# Tuning a minibinder against a Rhizobium phage tail assembly protein

The target is a phage tail assembly protein from Rhizobium, possibly a single domain of it. Its site combines nonpolar side chains, mostly on helices, with polar and charged neighbours.

Target sequence: MTEVVRLTLSKPVTHNEIAYSDLTFREATVGDFMAGDQFKGEISQNVAVLSAISDVPIPAFKKICAADYRRILDATKDILGNA

Starting binder, 82 residues: SEEAIERLAREVRARFRFSDRARQVVRQMVDTMVWIVREEGFLPSRELIEQLYRHQLERLPEEDRREILEFMEELYEALRAQ

Predicted structure:
Amino acid sequence: MTEVVRLTLSKPVTHNEIAYSDLTFREATVGDFMAGDQFKGEISQNVAVLSAISDVPIPAFKKICAADYRRILDATKDILGNA
Amino acid sequence: SEEAIERLAREVRARFRFSDRARQVVRQMVDTMVWIVREEGFLPSRELIEQLYRHQLERLPEEDRREILEFMEELYEALRAQ
């Protein structure tokens, strides 16, 4: 409930002049997964869930490099219920 | 209808005086709406956008959060009238 995962991007991203580098992911709820279900494709659904539990909007999240994305997946698998 | 979202968001936003922090959240919410229409091909519901931003909304002062939710209501009413 209060567990969070913090991760610093190796390659920060910028969207709408906001820089994203130190991310915080919070525990997901069923509502977050339902939001993800509205998107098609596994990656889009995962990004929607991760976006919903963080401060990173989907357009910014999609700029994150693949290596950082994999680090995020590894770091958050426990709070997302290892899919 | 991404053009309609951008136009109507601009028109509705003019009726609000958001704090700097609330203005950034509103900008992100509208950007995400436009992005979803452009890249995913559907108009997100107000509930979807509010769910995607729930943590950012929760961290705002209650007054800011209330203004943003009112903005979202007015924007979606304007979109429905299109």
């Amino acid at each position: 409930m209060t567990e969070v995962v913090r991760l610093t991007l190796s390659k920060p991203v910028t969207h709408n002049e906001i820089a994203y580098s130190d991310l915080t992911f919070r525990e997901a709820t069923v509502g977050d997964f339902m939001a993800g279900d509205q998107f098609k494709g596994e990656i889009s659904q995962n990004v929607a869930v991760l976006s919903a539990i963080s401060d990173v909007p989907i357009p910014a999240f999609k700029k994150i490099c693949a290596a950082d994305y994999r680090r995020i997946l590894d770091a958050t698998k426990d709070i997302l219920g290892n899919a | 209808s991404e053009e309609a979202i951008e136009r109507l968001a601009r028109e509705v936003r003019a009726r609000f005086r958001f704090s700097d922090r609330a203005r950034q959240v509103v900008r992100q919410m509208v950007d995400t709406m436009v992005w979803i229409v452009r890249e995913e091909g559907f108009l997100p519901s107000r509930e979807l956008i509010e769910q995607l931003y729930r943590h950012q909304l929760e961290r705002l002062p209650e007054e800011d959060r209330r203004e943003i939710l009112e903005f979202m209501e007015e924007l979606y009413e304007a979109l429905r009238a299109q």

The binder engages mainly through helices 2 and 3. Helix 2 meets the target's polar His15, Asn16 and Tyr20, along with its Phe39, Ile58, Pro59 and Lys62. Helix 3 meets target Ala35, Gln38 and Phe39 and the acidic Asp32 and Asp55. Below, residues belong to the binder unless attributed to the target.

Every gain, loss and neutral effect here, like every structure, is a computational estimate rather than a measurement. Each variant is made from and compared with the best design so far, the current lead.

## Helix 2 and the surface around target Lys62

The first variant has valine in place of Trp35, which rests against target Ile58, Pro59 and Lys62. Once valine is introduced, the predicted interaction strengthens greatly, and this becomes the current lead. Val35 still touches target Pro59 and Lys62. Thr32 takes over at target Ile58, Glu39 forms a salt bridge with target Lys62, and Gln24 reaches target Ile18. Removing the bulky indole probably lets the whole helix settle better.

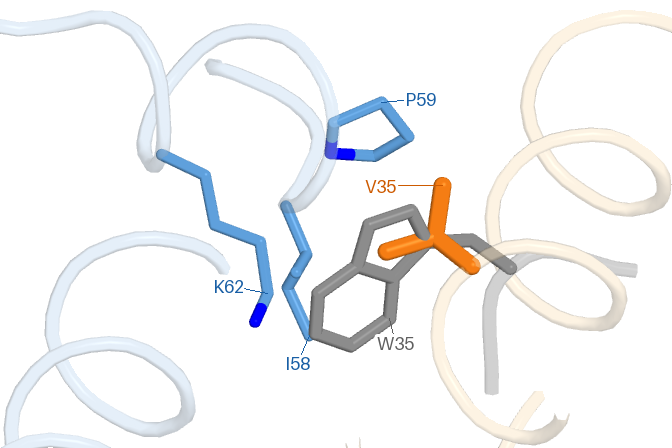
Valine (orange) in place of Trp35 (gray), with target Ile58, Pro59 and Lys62 in blue. The close-ups each come from a single predicted structure, whose polar contacts are dashed; the description keeps to bonds found in a majority of the models.

Next come threonine in place of Glu40 and lysine in place of Leu48. Glu40 contacts target Phe39, Ser44 and Lys62, while Leu48 nestles against target Ala35, Gln38 and Phe39. This variant is one to drop, with far worse predicted binding. Thr40 keeps only target Phe39, and Lys48 trades its packing for a hydrogen bond to the backbone of target Met34. Either loss could be responsible.

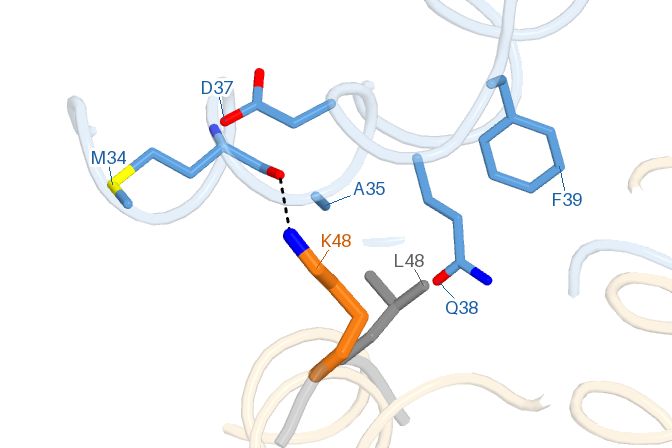
Lysine in place of Leu48, near target Met34, Ala35, Gln38 and Phe39.

Another variant combines glutamate in place of Val35, tyrosine in place of Phe42 and lysine in place of Arg54. The originals respectively touch target Pro59 and Lys62, lean on target Phe39, and pair with target Asp32. The substitutions reduce predicted affinity. Glu35 pairs with target Lys62 and Tyr42 bonds to the backbone of target Gln38, but Lys54 has no stable partner and Thr32 leaves target Ile58. The new polar contacts apparently fail to repay those losses.

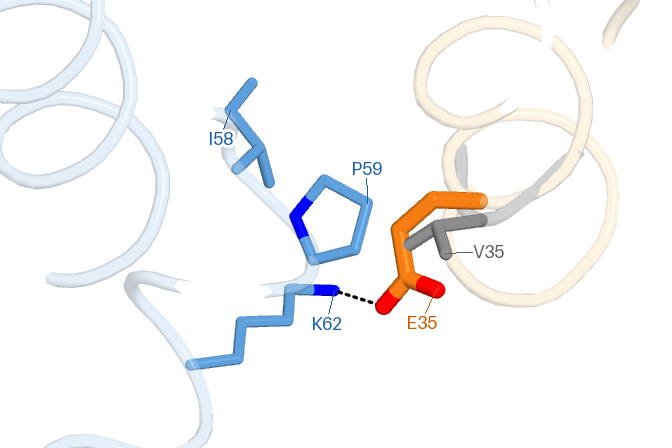
Glutamate in place of Val35, beside target Ile58, Pro59 and Lys62.

## The polar edge at target His15 and Asn16

Arginine goes in place of Gln24, which touches target Ile18, and asparagine in place of Asp31, which hydrogen-bonds to target His15 and Asn16. The pair appears detrimental to modelled binding. Arg24 makes no lasting contact, and Asn31 bonds only to target His15. A carboxylate may accept hydrogen bonds here better than an amide, though that change is not tested alone.

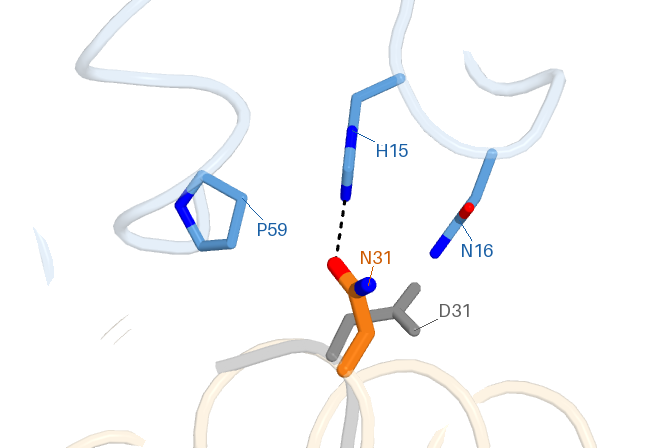
Asparagine in place of Asp31, with target His15, Asn16 and Pro59.

Now take histidine in place of Arg27, which lies against target Asn16, and methionine in place of Leu52, which sits on target Ala48. Engineered into the current lead, they are predicted to loosen binding greatly. His27 only grazes target Asn16, and Gln28 loses its bond to target Tyr20. Met52 contacts target Ile58 while Thr32 no longer does, suggesting competition for that surface.

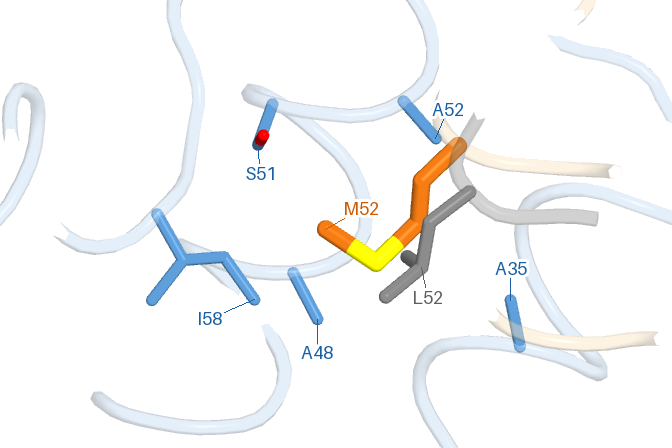
Methionine in place of Leu52, near target Ala48, Ala52 and Ile58.

## Helix 3 against target Ala35, Gln38 and Phe39

This variant carries glutamine in place of Val35, glutamate in place of Leu48 and arginine in place of Leu52. Between them, the originals cover target Pro59, Lys62, Ala35, Gln38, Phe39 and Ala48. Once these are introduced, the computed interaction weakens sharply. No reliable bound arrangement emerges, so contacts cannot be read. Burying polar and charged groups where hydrocarbon used to sit is a plausible cost.

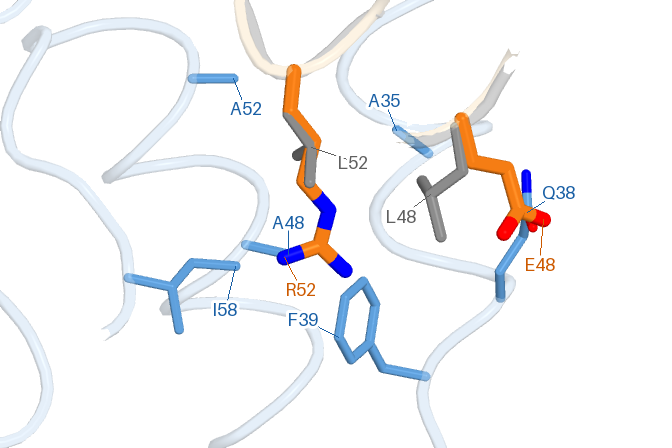
Arginine in place of Leu52 and glutamate in place of Leu48, overlaid on the earlier design's pose near target Ala35, Gln38, Phe39 and Ala48.

Tryptophan in place of Leu48 changes only the side chain facing target Ala35, Gln38 and Phe39. The variant is dropped, as it is predicted to bind worse. Trp48 packs against target Ala35 and Phe39 and bonds to the former's backbone, but Gln51 loses target Gly31 and Asp32. The large ring seems to fit at the expense of the next helical turn.

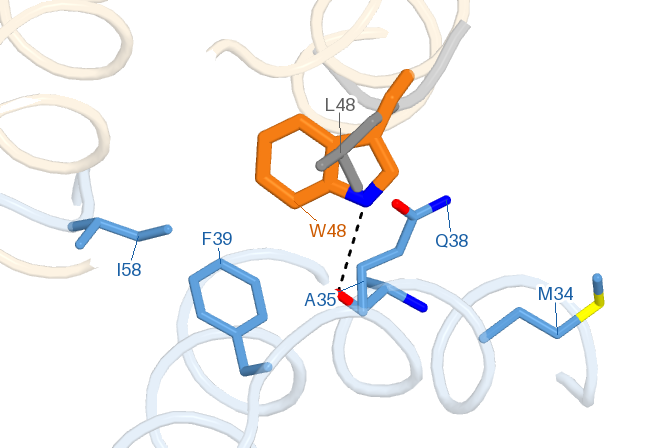
Tryptophan in place of Leu48, with target Ala35, Gln38 and Phe39.

Tyrosine in place of Leu48, at that same patch, comes with serine in place of Thr32, which touches target Ile58. These substitutions greatly reduce expected affinity, and the binder cannot be placed with confidence. An oversized ring or threonine's missing methyl might matter, but there are no dependable contacts to check.

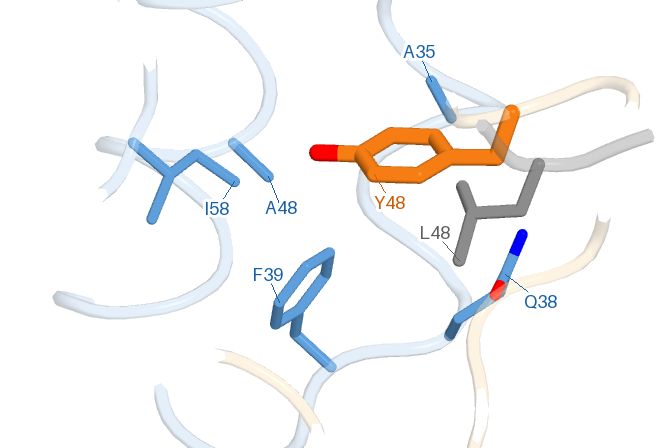
Tyrosine in place of Leu48, shown with target Ala35, Gln38, Phe39 and Ala48.

Next are tyrosine in place of Asp31, valine in place of Ile36 and glycine in place of Leu48. Asp31 bonds to target His15 and Asn16, Ile36 touches target Phe39, and Leu48 covers its usual patch. The combination appears highly detrimental to predicted binding. Val36 keeps its contact, but Tyr31 meets the same neighbours without hydrogen bonds, and Gly48 scarcely reaches target Gln38. Lost polar anchoring and lost packing may both contribute.

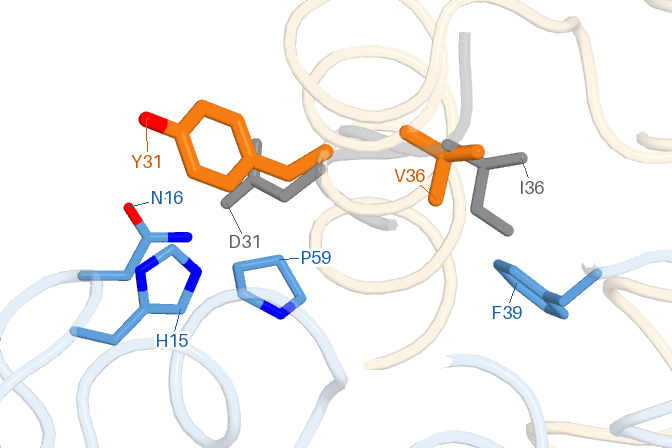
Tyrosine in place of Asp31 and valine in place of Ile36, with target His15, Asn16 and Phe39.

Phenylalanine goes in place of Glu40, the partner of target Phe39, Ser44 and Lys62, with threonine in place of Leu48, which also touches target Phe39. Built into the current lead, they loosen modelled binding. Phe40 keeps those neighbours but forms no hydrogen bond or salt bridge, while Thr48 and Ser45 bond to target Gln38. Each position has swapped its type of interaction, apparently at a net cost.

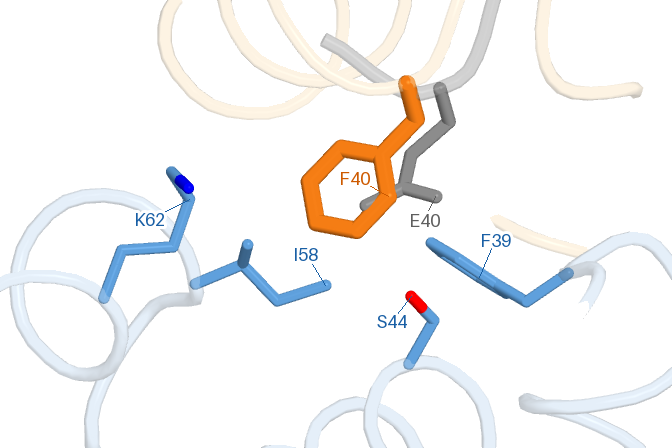
Phenylalanine in place of Glu40, near target Phe39, Ser44 and Lys62.

## The polar rim and the scaffold behind it

Leucine in place of Gln28 is paired with methionine in place of Phe42. Gln28 hydrogen-bonds to target Tyr20 and touches target Pro57, and Phe42 leans on target Phe39. With both introduced, the predicted interaction weakens greatly. Met42 retains its contact, whereas Leu28 only brushes target His15, Asn16 and Pro57. That makes position 28 the likelier cause, without isolating it.

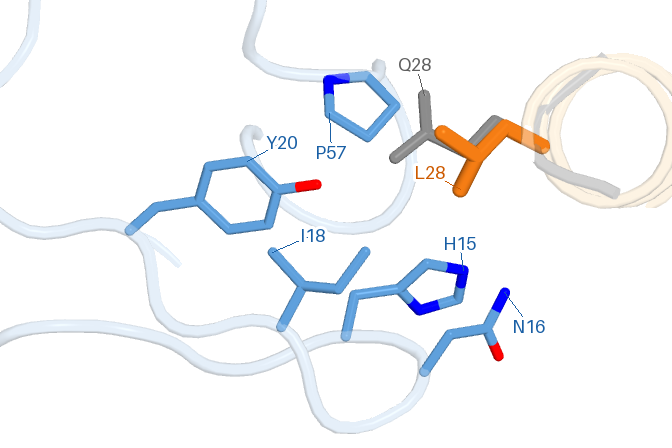
Leucine in place of Gln28, with target His15, Asn16, Tyr20 and Pro57.

Consider valine in place of Thr32, phenylalanine in place of Gln51 and lysine in place of Arg59. The originals respectively contact target Ile58, target Gly31 and Asp32, and target Asp55. This variant is discarded, with much poorer computed binding. Lys59 keeps the salt bridge, Val32 shifts to target Pro59, and Gln28 loses target Tyr20. Phe51 covers target Gly31, Asp32 and Ala35, possibly shielding the carboxylate from water without offering a hydrogen bond.

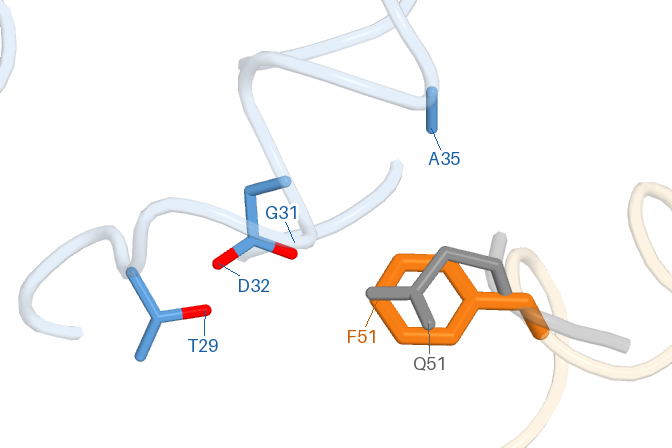
Phenylalanine in place of Gln51, beside target Gly31, Asp32 and Ala35.

Valine goes in place of Gln24, which rests on target Ile18, and aspartate in place of Glu39, which packs and pairs with target Lys62. The substitutions enhance predicted affinity, and both carry forward. Asp39 keeps the salt bridge, Val24 hardly touches target Ile18, and Arg54 loses its bridge to target Asp32. These contacts don't explain the gain, although a shorter acid may cost less to hold still.

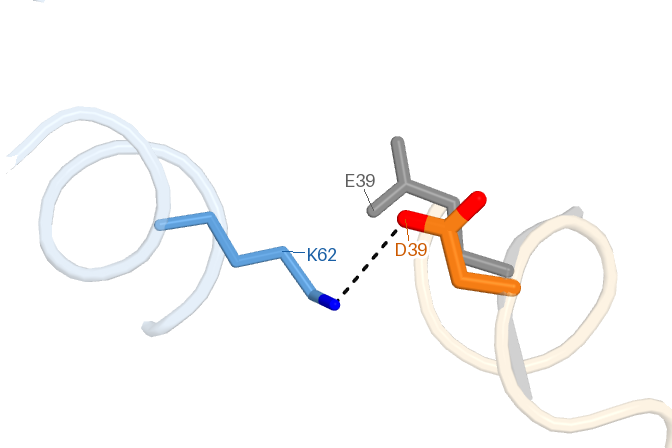
Aspartate in place of Glu39, with target Lys62.

Valine in place of Ala4 and alanine in place of Arg13, both on helix 1, come with methionine in place of Leu60, in a loop. None of the originals holds a contact with the target. The set appears beneficial to modelled binding and gives the new current lead. The replacements make no stable contact either, but His55 now packs against and hydrogen-bonds to target Asp32. An indirect adjustment of the fold is plausible, with no single substitution earning the credit.

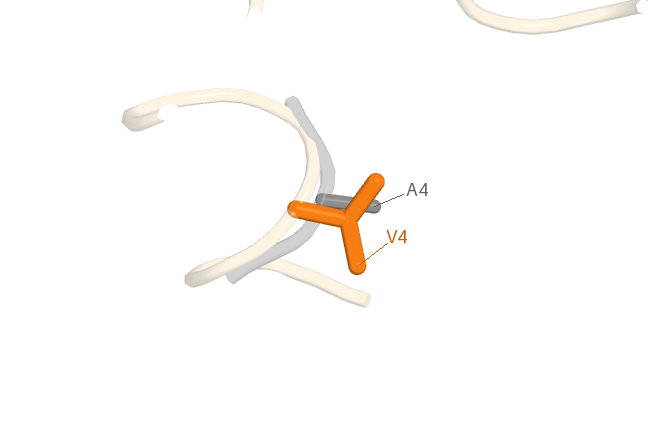
Valine in place of Ala4, with no target residue near enough to draw.

The next variant has only valine in place of Gln28, the partner of target Tyr20 and Pro57. Engineered into the current lead, it loosens predicted binding. Val28 still touches target Pro57 but cannot bond to the tyrosine, and hydrogen bonds from Arg27 to target Asn16 and from His55 to target Asp32 also go. Glutamine's reach and polar tip probably matter, consistent with the leucine variant.

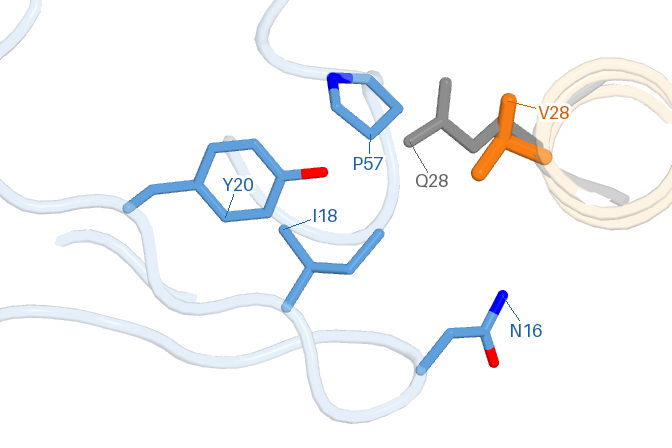
Valine in place of Gln28, near target Asn16, Tyr20 and Pro57.

## Helix 3 at target Asp32 and Asp55

Lysine goes in place of His55, which contacts target Asp32. Once it is introduced, the computed interaction persists essentially unaltered, so the current lead keeps histidine. Lys55 forms a salt bridge with target Asp32, bonds to the backbone of target Glu27 and touches target Ile53. Losing Arg27's bond to target Asn16 and Gln56's contact with target Asp55 may offset those gains.

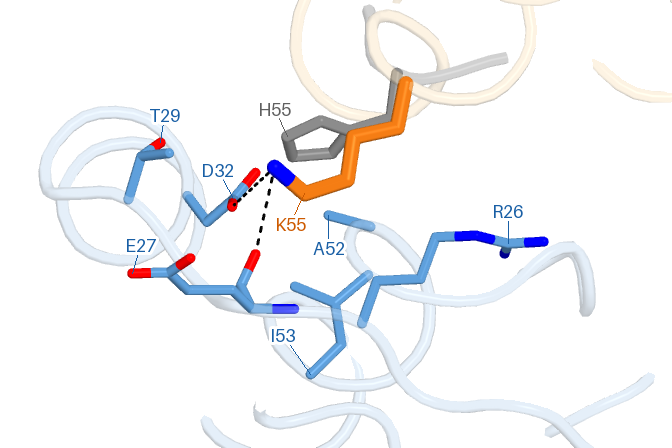
Lysine in place of His55, with target Glu27, Asp32 and Ile53.

Tyrosine in place of Asp31, the partner of target His15 and Asn16, is now joined by lysine in place of Gln56, which lies against target Asp55. This is a variant to drop, predicted to bind far worse. Tyr31 merely rests on target Asn16, Lys56 gains no salt bridge, and His55 moves from target Asp32 to target Arg26. Both tyrosine variants lose Asp31's hydrogen bonds, a plausible shared cause.

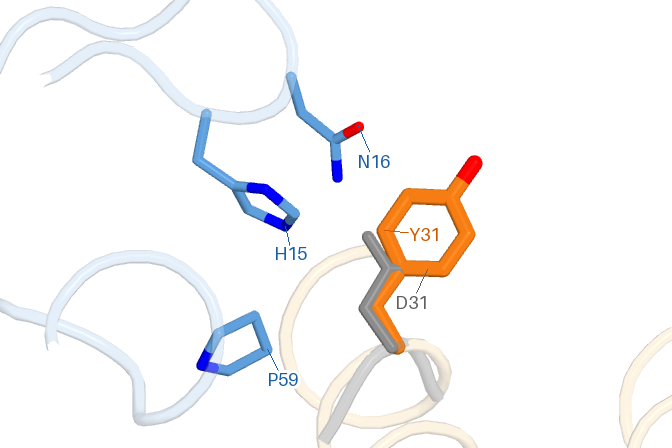
Tyrosine in place of Asp31, near target His15, Asn16 and Pro59.

## The interface as a whole

The best design has valine in place of Ala4, Gln24 and Trp35, alanine in place of Arg13, aspartate in place of Glu39 and methionine in place of Leu60. It is predicted to bind far better than the starting binder, with a confidently modelled interface.

Its sequence: SEEVIERLAREVAARFRFSDRARVVVRQMVDTMVVIVRDEGFLPSRELIEQLYRHQLERMPEEDRREILEFMEELYEALRAQ

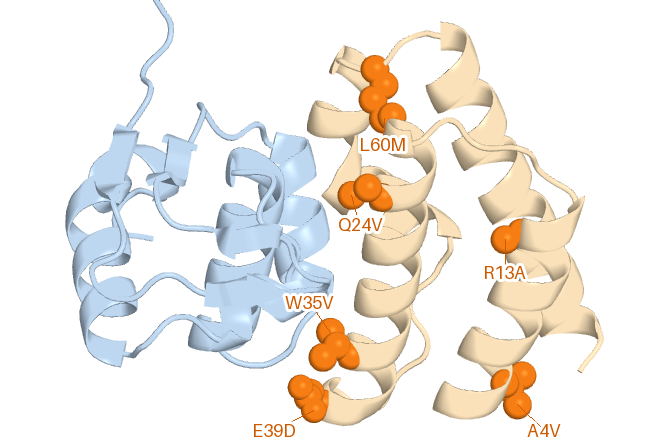
The final complex, with the target pale blue, the binder pale orange and side chains that differ from the start as orange spheres.

The predictions favor modestly sized nonpolar side chains for packing: valine at 35 against target Pro59 and Lys62, and leucine at 48 against target Ala35, Gln38 and Phe39. Tryptophan does worse at both positions in single-substitution comparisons. Thr32, Ile36 and Leu52 complete the packing, though they are only changed in combinations.

Around that, the predictions favor specific polar partners: glutamine at 28 for target Tyr20, aspartate at 31 for target His15 and Asn16, and acids at 39 and 40 for target Lys62 and Ser44. On helix 3, they favor keeping Gln51 by target Gly31, histidine or lysine at 55 for target Asp32, and Gln56 and Arg59 by target Asp55. Of these, only positions 28 and 55 are tested alone.

By the same predictions, avoid bulky rings at 35 and 48, charge at 35, 48 or 52, very small residues at 48, and replacements that remove the hydrogen bonds at 28 and 31.